# An antibody Fv against a Campylobacter coli glycosyltransferase

The binder covered a helix, a neighbouring strand and nearby loops on a family 2 glycosyltransferase from Campylobacter coli, a surface mixing charged side chains with hydrophobic patches and exposed backbone.

Target: MEIKYDVSIIVPVYNRENLIKPCIDSINAQTLDKSRWEVIFVDDASTDGSVEVIEKLINENINYRIIKREIPSGNASAPRNEGIKASLGKYVFFFGLR

Starting Fv: VH: QVQLQESGPGLVKPSETLSLTCTVSGGSMNGVRLYWGWIRQPPGKGLEWIGSIDYSGSTYYNPSLKSRVTISVDTSKNQFSLKMNSMTAADTAVYYCARELTNIYFYDGSVILGNNDYWGQGTLVTVSS VL: QSALTQPPSVSGAPGQRVAISCTGSSASISKYSKVHWYQQLPRTAPKLLIYGSKNRKSGVPDRFSGSQSGTSASLVITGLQPEDEADYFCQSFDRSLRRIVFGTGTKVTVL

Numbering runs sequentially along each chain, not by an antibody scheme. All structures and outcomes were computed, not measured. Each candidate was built on the best design so far and compared with it, and mutations were carried forward only where stated.

## Heavy-chain L34→I + light-chain K34→Y

Heavy-chain L34 lay against target I62, and light-chain K34 formed a salt bridge with target E55. The modelled interface deteriorated. Isoleucine only grazed I62, and tyrosine offered E55 a neutral hydrogen bond, so looser packing or lost charge pairing may have been responsible.

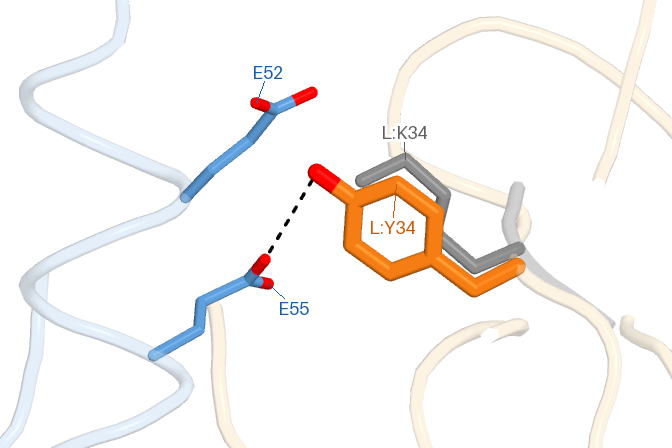
Light-chain K34→Y near target E52 and E55, with the old side chain gray, the new orange and target residues blue. Dashes in these pictures mark polar contacts in a single prediction; the text counts only contacts that most of the models share.

## Heavy-chain F106→V + Y107→F + light-chain K57→R

F106 touched target K68 and E70, Y107 spanned target V42, I67–R69 and E82, and K57 grazed target E60. The modelled interface deteriorated sharply. No reliable pose emerged, though shrinking F106 plausibly removed useful packing.

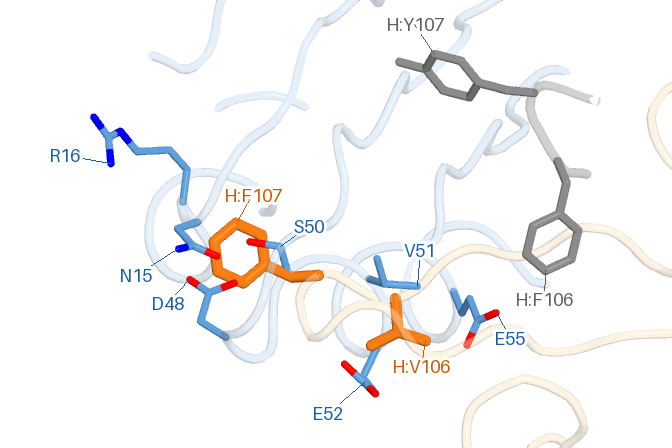
Heavy-chain Y107→F and F106→V, overlaid on the earlier pose, with target residues including N15, R16 and E55.

## Heavy-chain R33→K + F106→Y

R33 hydrogen-bonded to the backbone of target I58, N59, N61 and Y64, while F106 covered target K68 and E70. Conservative as both mutations were, the modelled interface deteriorated greatly, leaving placement uncertain. Lysine keeps arginine's charge but may not reproduce its fan of hydrogen bonds.

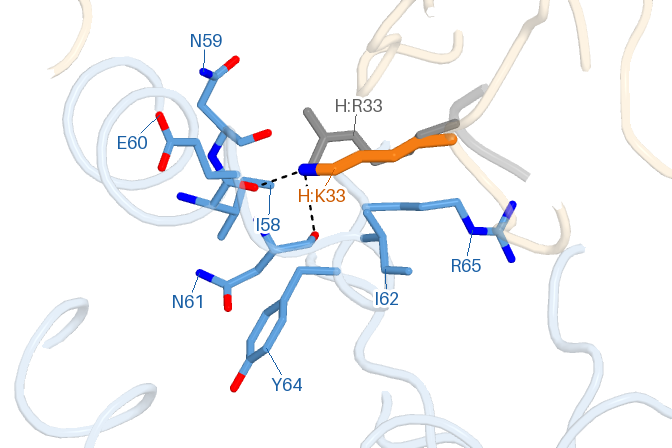
Heavy-chain R33→K beside target I58–I62, Y64 and R65.

## Heavy-chain Y105→L + light-chain Y51→Q

Y105 rested on target R65 and I67, its backbone pairing with K68. Framework residue Y51 touched target N59. A large deterioration of the modelled interface followed. With no trustworthy pose, the loss of flat aromatic surfaces was only a possible cause.

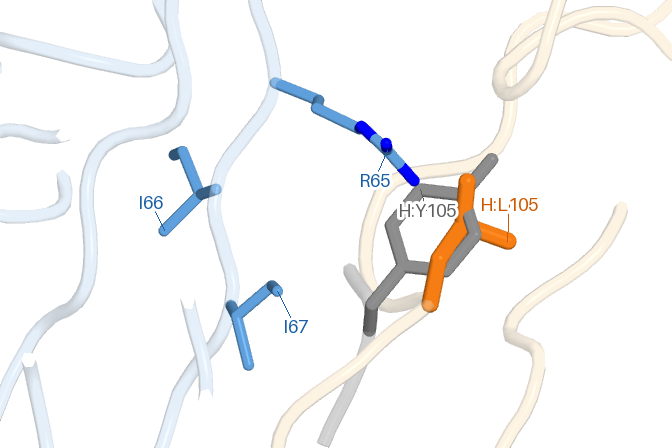
Heavy-chain Y105→L, overlaid on the earlier pose, with target R65, I66 and I67.

## Heavy-chain R33→F + Y55→V + light-chain R95→Y

R33 held the target backbone, Y55 touched target K4, and R95 paired with target E70. The modelled interface deteriorated severely, and the binder found no dependable position. Phenylalanine cannot donate side-chain hydrogen bonds, nor can tyrosine supply a positive charge, so either loss could have mattered.

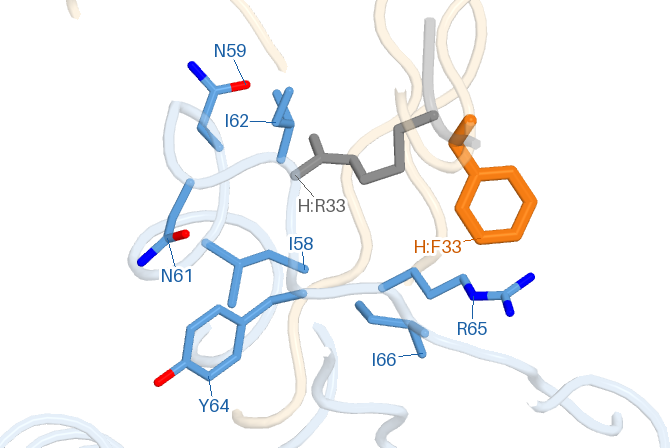
Heavy-chain R33→F, overlaid on the earlier pose, near target I58, N59, N61 and Y64.

## Heavy-chain V111→I + light-chain K57→R + R98→D

V111 and R98 had no consistent target contact, and K57 only brushed target E60. The modelled interface deteriorated steeply and the pose became uncertain. The contacts did not explain this.

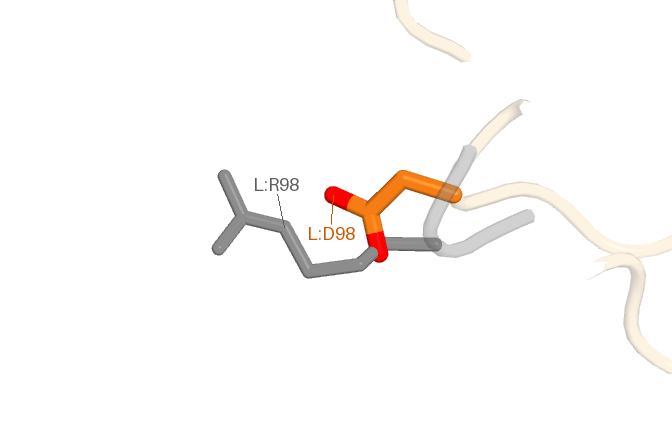
Light-chain R98→D, overlaid on the earlier pose, with no target residue close enough to draw.

## Heavy-chain R33→F + light-chain Y32→K + Y51→Q

R33 gripped the target backbone, Y32 lay on target K68 and E70, and Y51 met target N59. This candidate's modelled interface deteriorated greatly, with no credible pose. Besides losing arginine's hydrogen bonds, it may have suffered repulsion between the new lysine and K68.

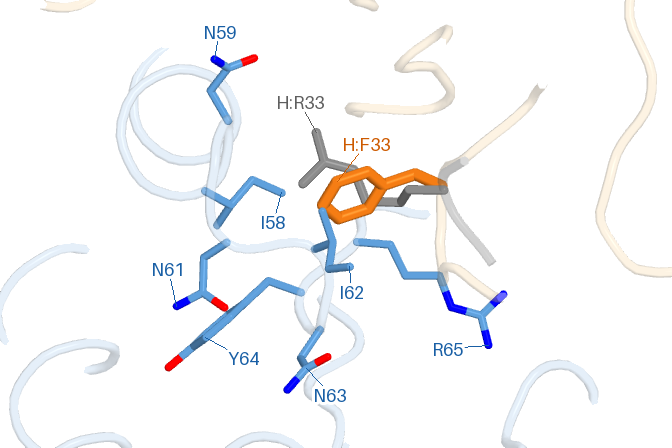
Heavy-chain R33→F, overlaid on the earlier pose, beside target I58, N59 and N61–R65.

## Light-chain K34→A + S58→D

K34 paired with target E55, and S58 skimmed target E60. Here the modelled interface deteriorated sharply. No pose was dependable, but removing a positive charge and adding a negative one probably suited this acidic stretch poorly.

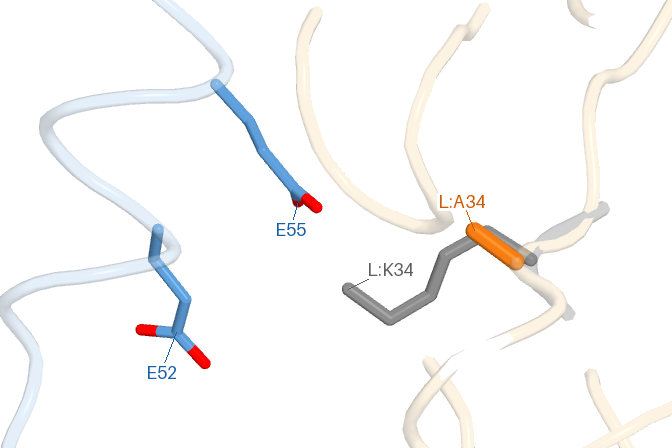
Light-chain K34→A near target E52 and E55.

## Heavy-chain L101→Q + I104→W + light-chain Y51→Q

L101 and Y51 both touched target N59, and I104 leaned on target K68. The modelled interface deteriorated severely, leaving the pose unresolved. Tryptophan may have been too bulky, although every candidate carrying Y51→Q fared similarly.

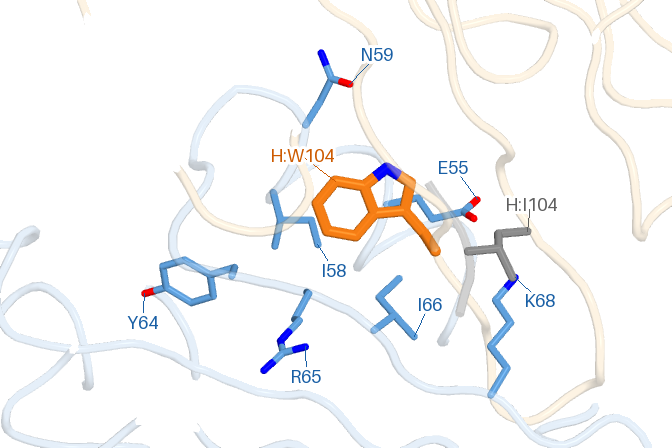
Heavy-chain I104→W, overlaid on the earlier pose, near target E55, I66 and K68.

## Heavy-chain V32→S + light-chain K57→A + S58→N

V32 lay against target R65, while K57 and S58 hardly reached target E60. The result was a large deterioration of the modelled interface, without a reliable pose. Small, polar serine may have given up useful nonpolar contact.

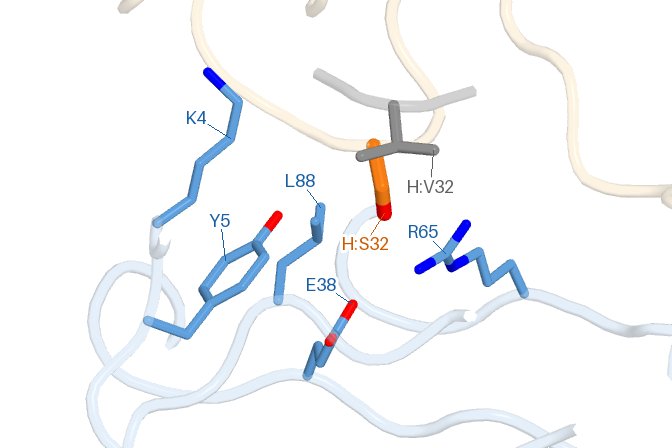
Heavy-chain V32→S near target K4, R65 and L88.

## Heavy-chain L101→I + light-chain Y32→G

L101 touched target N59, and Y32 covered target K68 and E70. The modelled interface deteriorated. Isoleucine merely brushed target N59 and I62, and glycine made no lasting contact, suggesting that packing was lost without compensation.

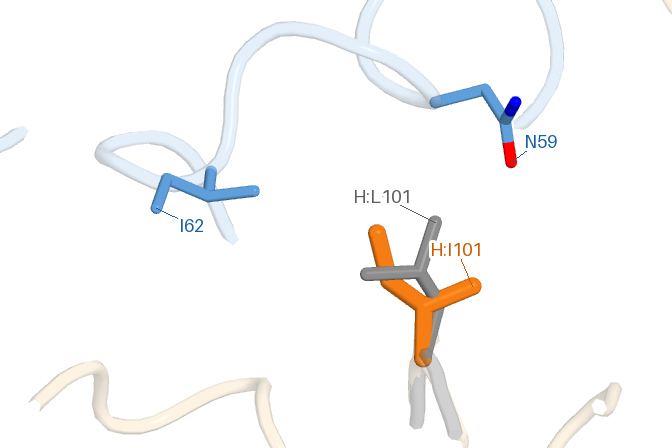
Heavy-chain L101→I beside target N59 and I62.

## Light-chain K34→R + N55→E

K34 formed its salt bridge with target E55, and N55 rested on target K56. With these mutations the modelled interface deteriorated. Both contacts survived, but heavy-chain L101 left target N59 and light-chain Y32 left target E70. The new glutamate gained no salt bridge to offset those losses.

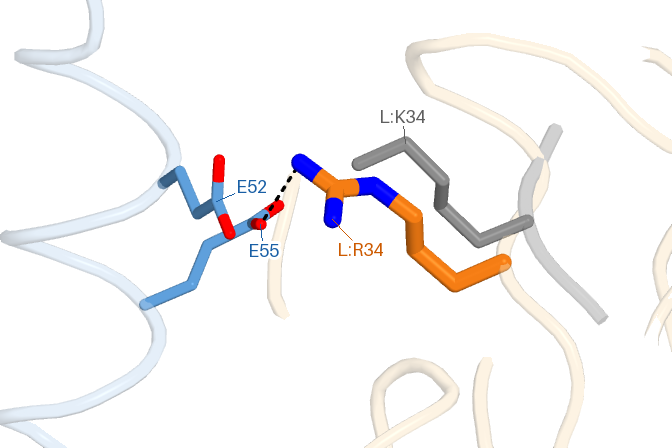
Light-chain K34→R near target E52 and E55.

## Heavy-chain V32→P + Y107→P + light-chain K34→R

V32 touched target R65, Y107 spanned target V42, I67–R69 and E82 with a backbone hydrogen bond to K68, and K34 paired with target E55. The modelled interface improved, and all three mutations were carried forward.

P32 reached target K4 and L88 as well as R65. P107 kept I67, R69 and E82 but lost the backbone bond, while R34 retained its salt bridge despite lying near positive target K68. Proline restricts backbone motion, so stiffer loops may have helped, though no mutation was tested alone.

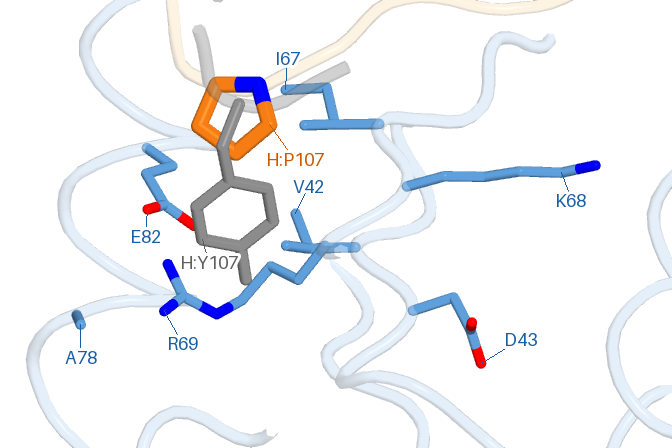
Heavy-chain Y107→P among target residues including I67, R69 and E82.

## Heavy-chain I104→L + light-chain R34→L + R95→V

I104 touched target K68, while R34 and R95 paired with target E55 and E70, respectively. The modelled interface deteriorated greatly, and placement became unreliable. Replacing both arginines with nonpolar residues probably left those glutamates without partners.

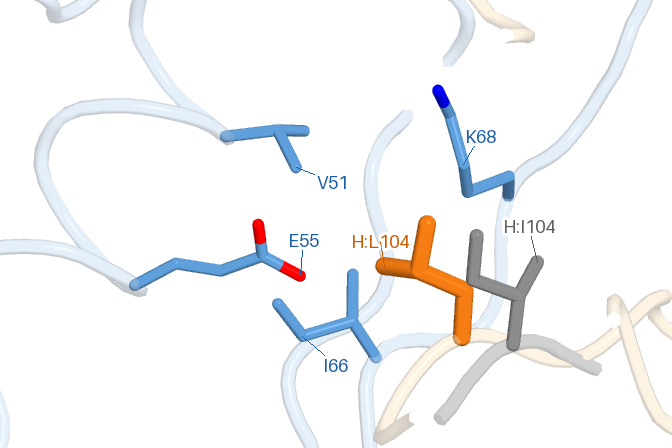
Heavy-chain I104→L near target V51, E55, I66 and K68.

## Heavy-chain L101→M + Y105→D + F106→D

L101 now touched target I62, while Y105 and F106 lay along target R65–K68 and E70. A severe deterioration of the modelled interface resulted, with no trustworthy pose. Aspartates probably could not replace the rings' broad packing, even near positive target residues.

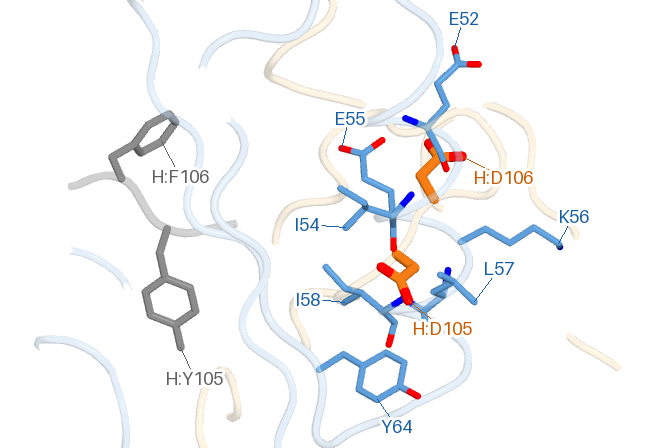
Heavy-chain Y105→D and F106→D, overlaid on the earlier pose, with target residues including E55, I58 and Y64.

## Heavy-chain G31→Y + light-chain Y32→D

G31 scarcely reached target K4, and Y32 covered target K68 and E70. The modelled interface improved, so both mutations were kept. Y31 settled against target K4 and I62, and D32 formed a salt bridge with K68, despite the nearby negative E70. Added packing, charge pairing or both may explain the gain.

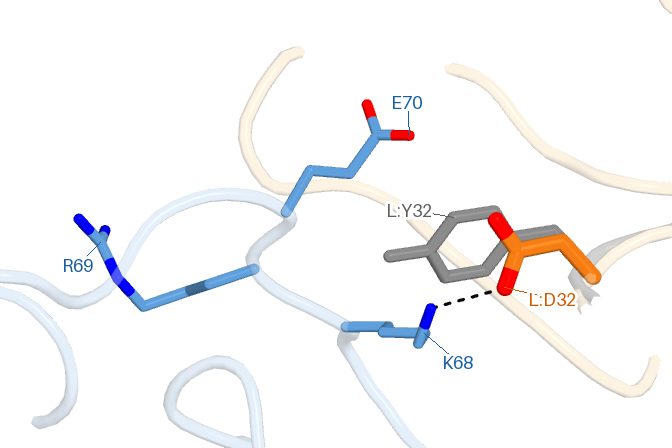
Light-chain Y32→D beside target K68, R69 and E70.

## Heavy-chain I104→Y + D117→G + light-chain K57→R

I104 lay against target E55 and K68, while D117 and K57 had no consistent target contact. Again the modelled interface improved, and all three mutations were retained. Y104 extended its packing to target V51 and I66 and hydrogen-bonded to E55. G117 made no steady contact and R57 only grazed target E60, making the tyrosine a plausible but unproven source of the gain.

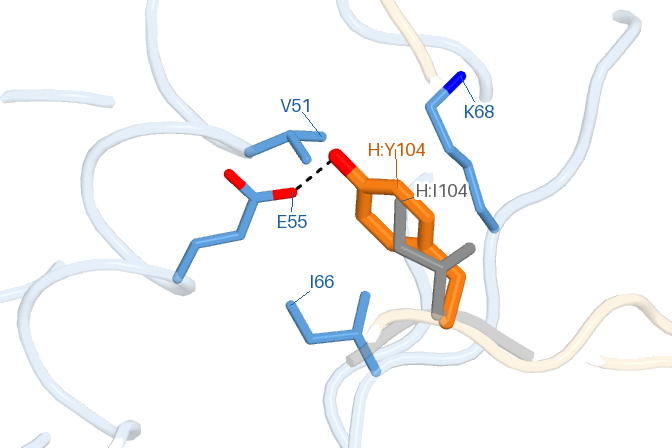
Heavy-chain I104→Y among target V51, E55, I66 and K68.

## The resulting design

This last candidate was the best overall, with a confidently modelled interface greatly improved over the start. It carried heavy-chain G31→Y + V32→P + I104→Y + Y107→P + D117→G and light-chain Y32→D + K34→R + K57→R.

Final Fv: VH: QVQLQESGPGLVKPSETLSLTCTVSGGSMNYPRLYWGWIRQPPGKGLEWIGSIDYSGSTYYNPSLKSRVTISVDTSKNQFSLKMNSMTAADTAVYYCARELTNYYFPDGSVILGNNGYWGQGTLVTVSS VL: QSALTQPPSVSGAPGQRVAISCTGSSASISKDSRVHWYQQLPRTAPKLLIYGSKNRRSGVPDRFSGSQSGTSASLVITGLQPEDEADYFCQSFDRSLRRIVFGTGTKVTVL

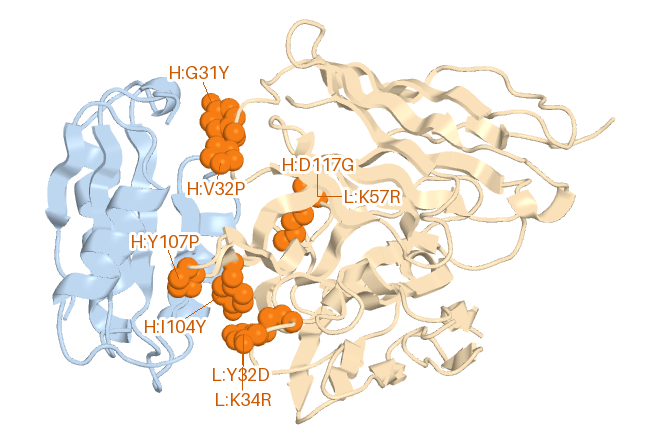
The final complex, with the target pale blue, the binder pale orange and the changed side chains as orange spheres.

## What this target wants

Because mutations came in groups, preferences at single positions remain inferences. Along the target strand, the predictions favored aromatic heavy-chain Y104, Y105 and F106 followed by compact P107, with Y105 pairing backbone to backbone with target I66 and K68. Around target K4, I62 and L88, they favored packing from heavy-chain Y31, P32 and L34, with R33 donating hydrogen bonds to the backbone at the helix's end.

On the light chain, they favored complementary charges: R34 against target E52 and E55, R95 against E70, and D32 against K68. Aromatic light-chain Y51 suited target K56 and N59.

The predictions argued against replacing heavy-chain R33 or light-chain Y51, removing the rings at heavy-chain 105 and 106, or neutralizing light-chain 34 and 95.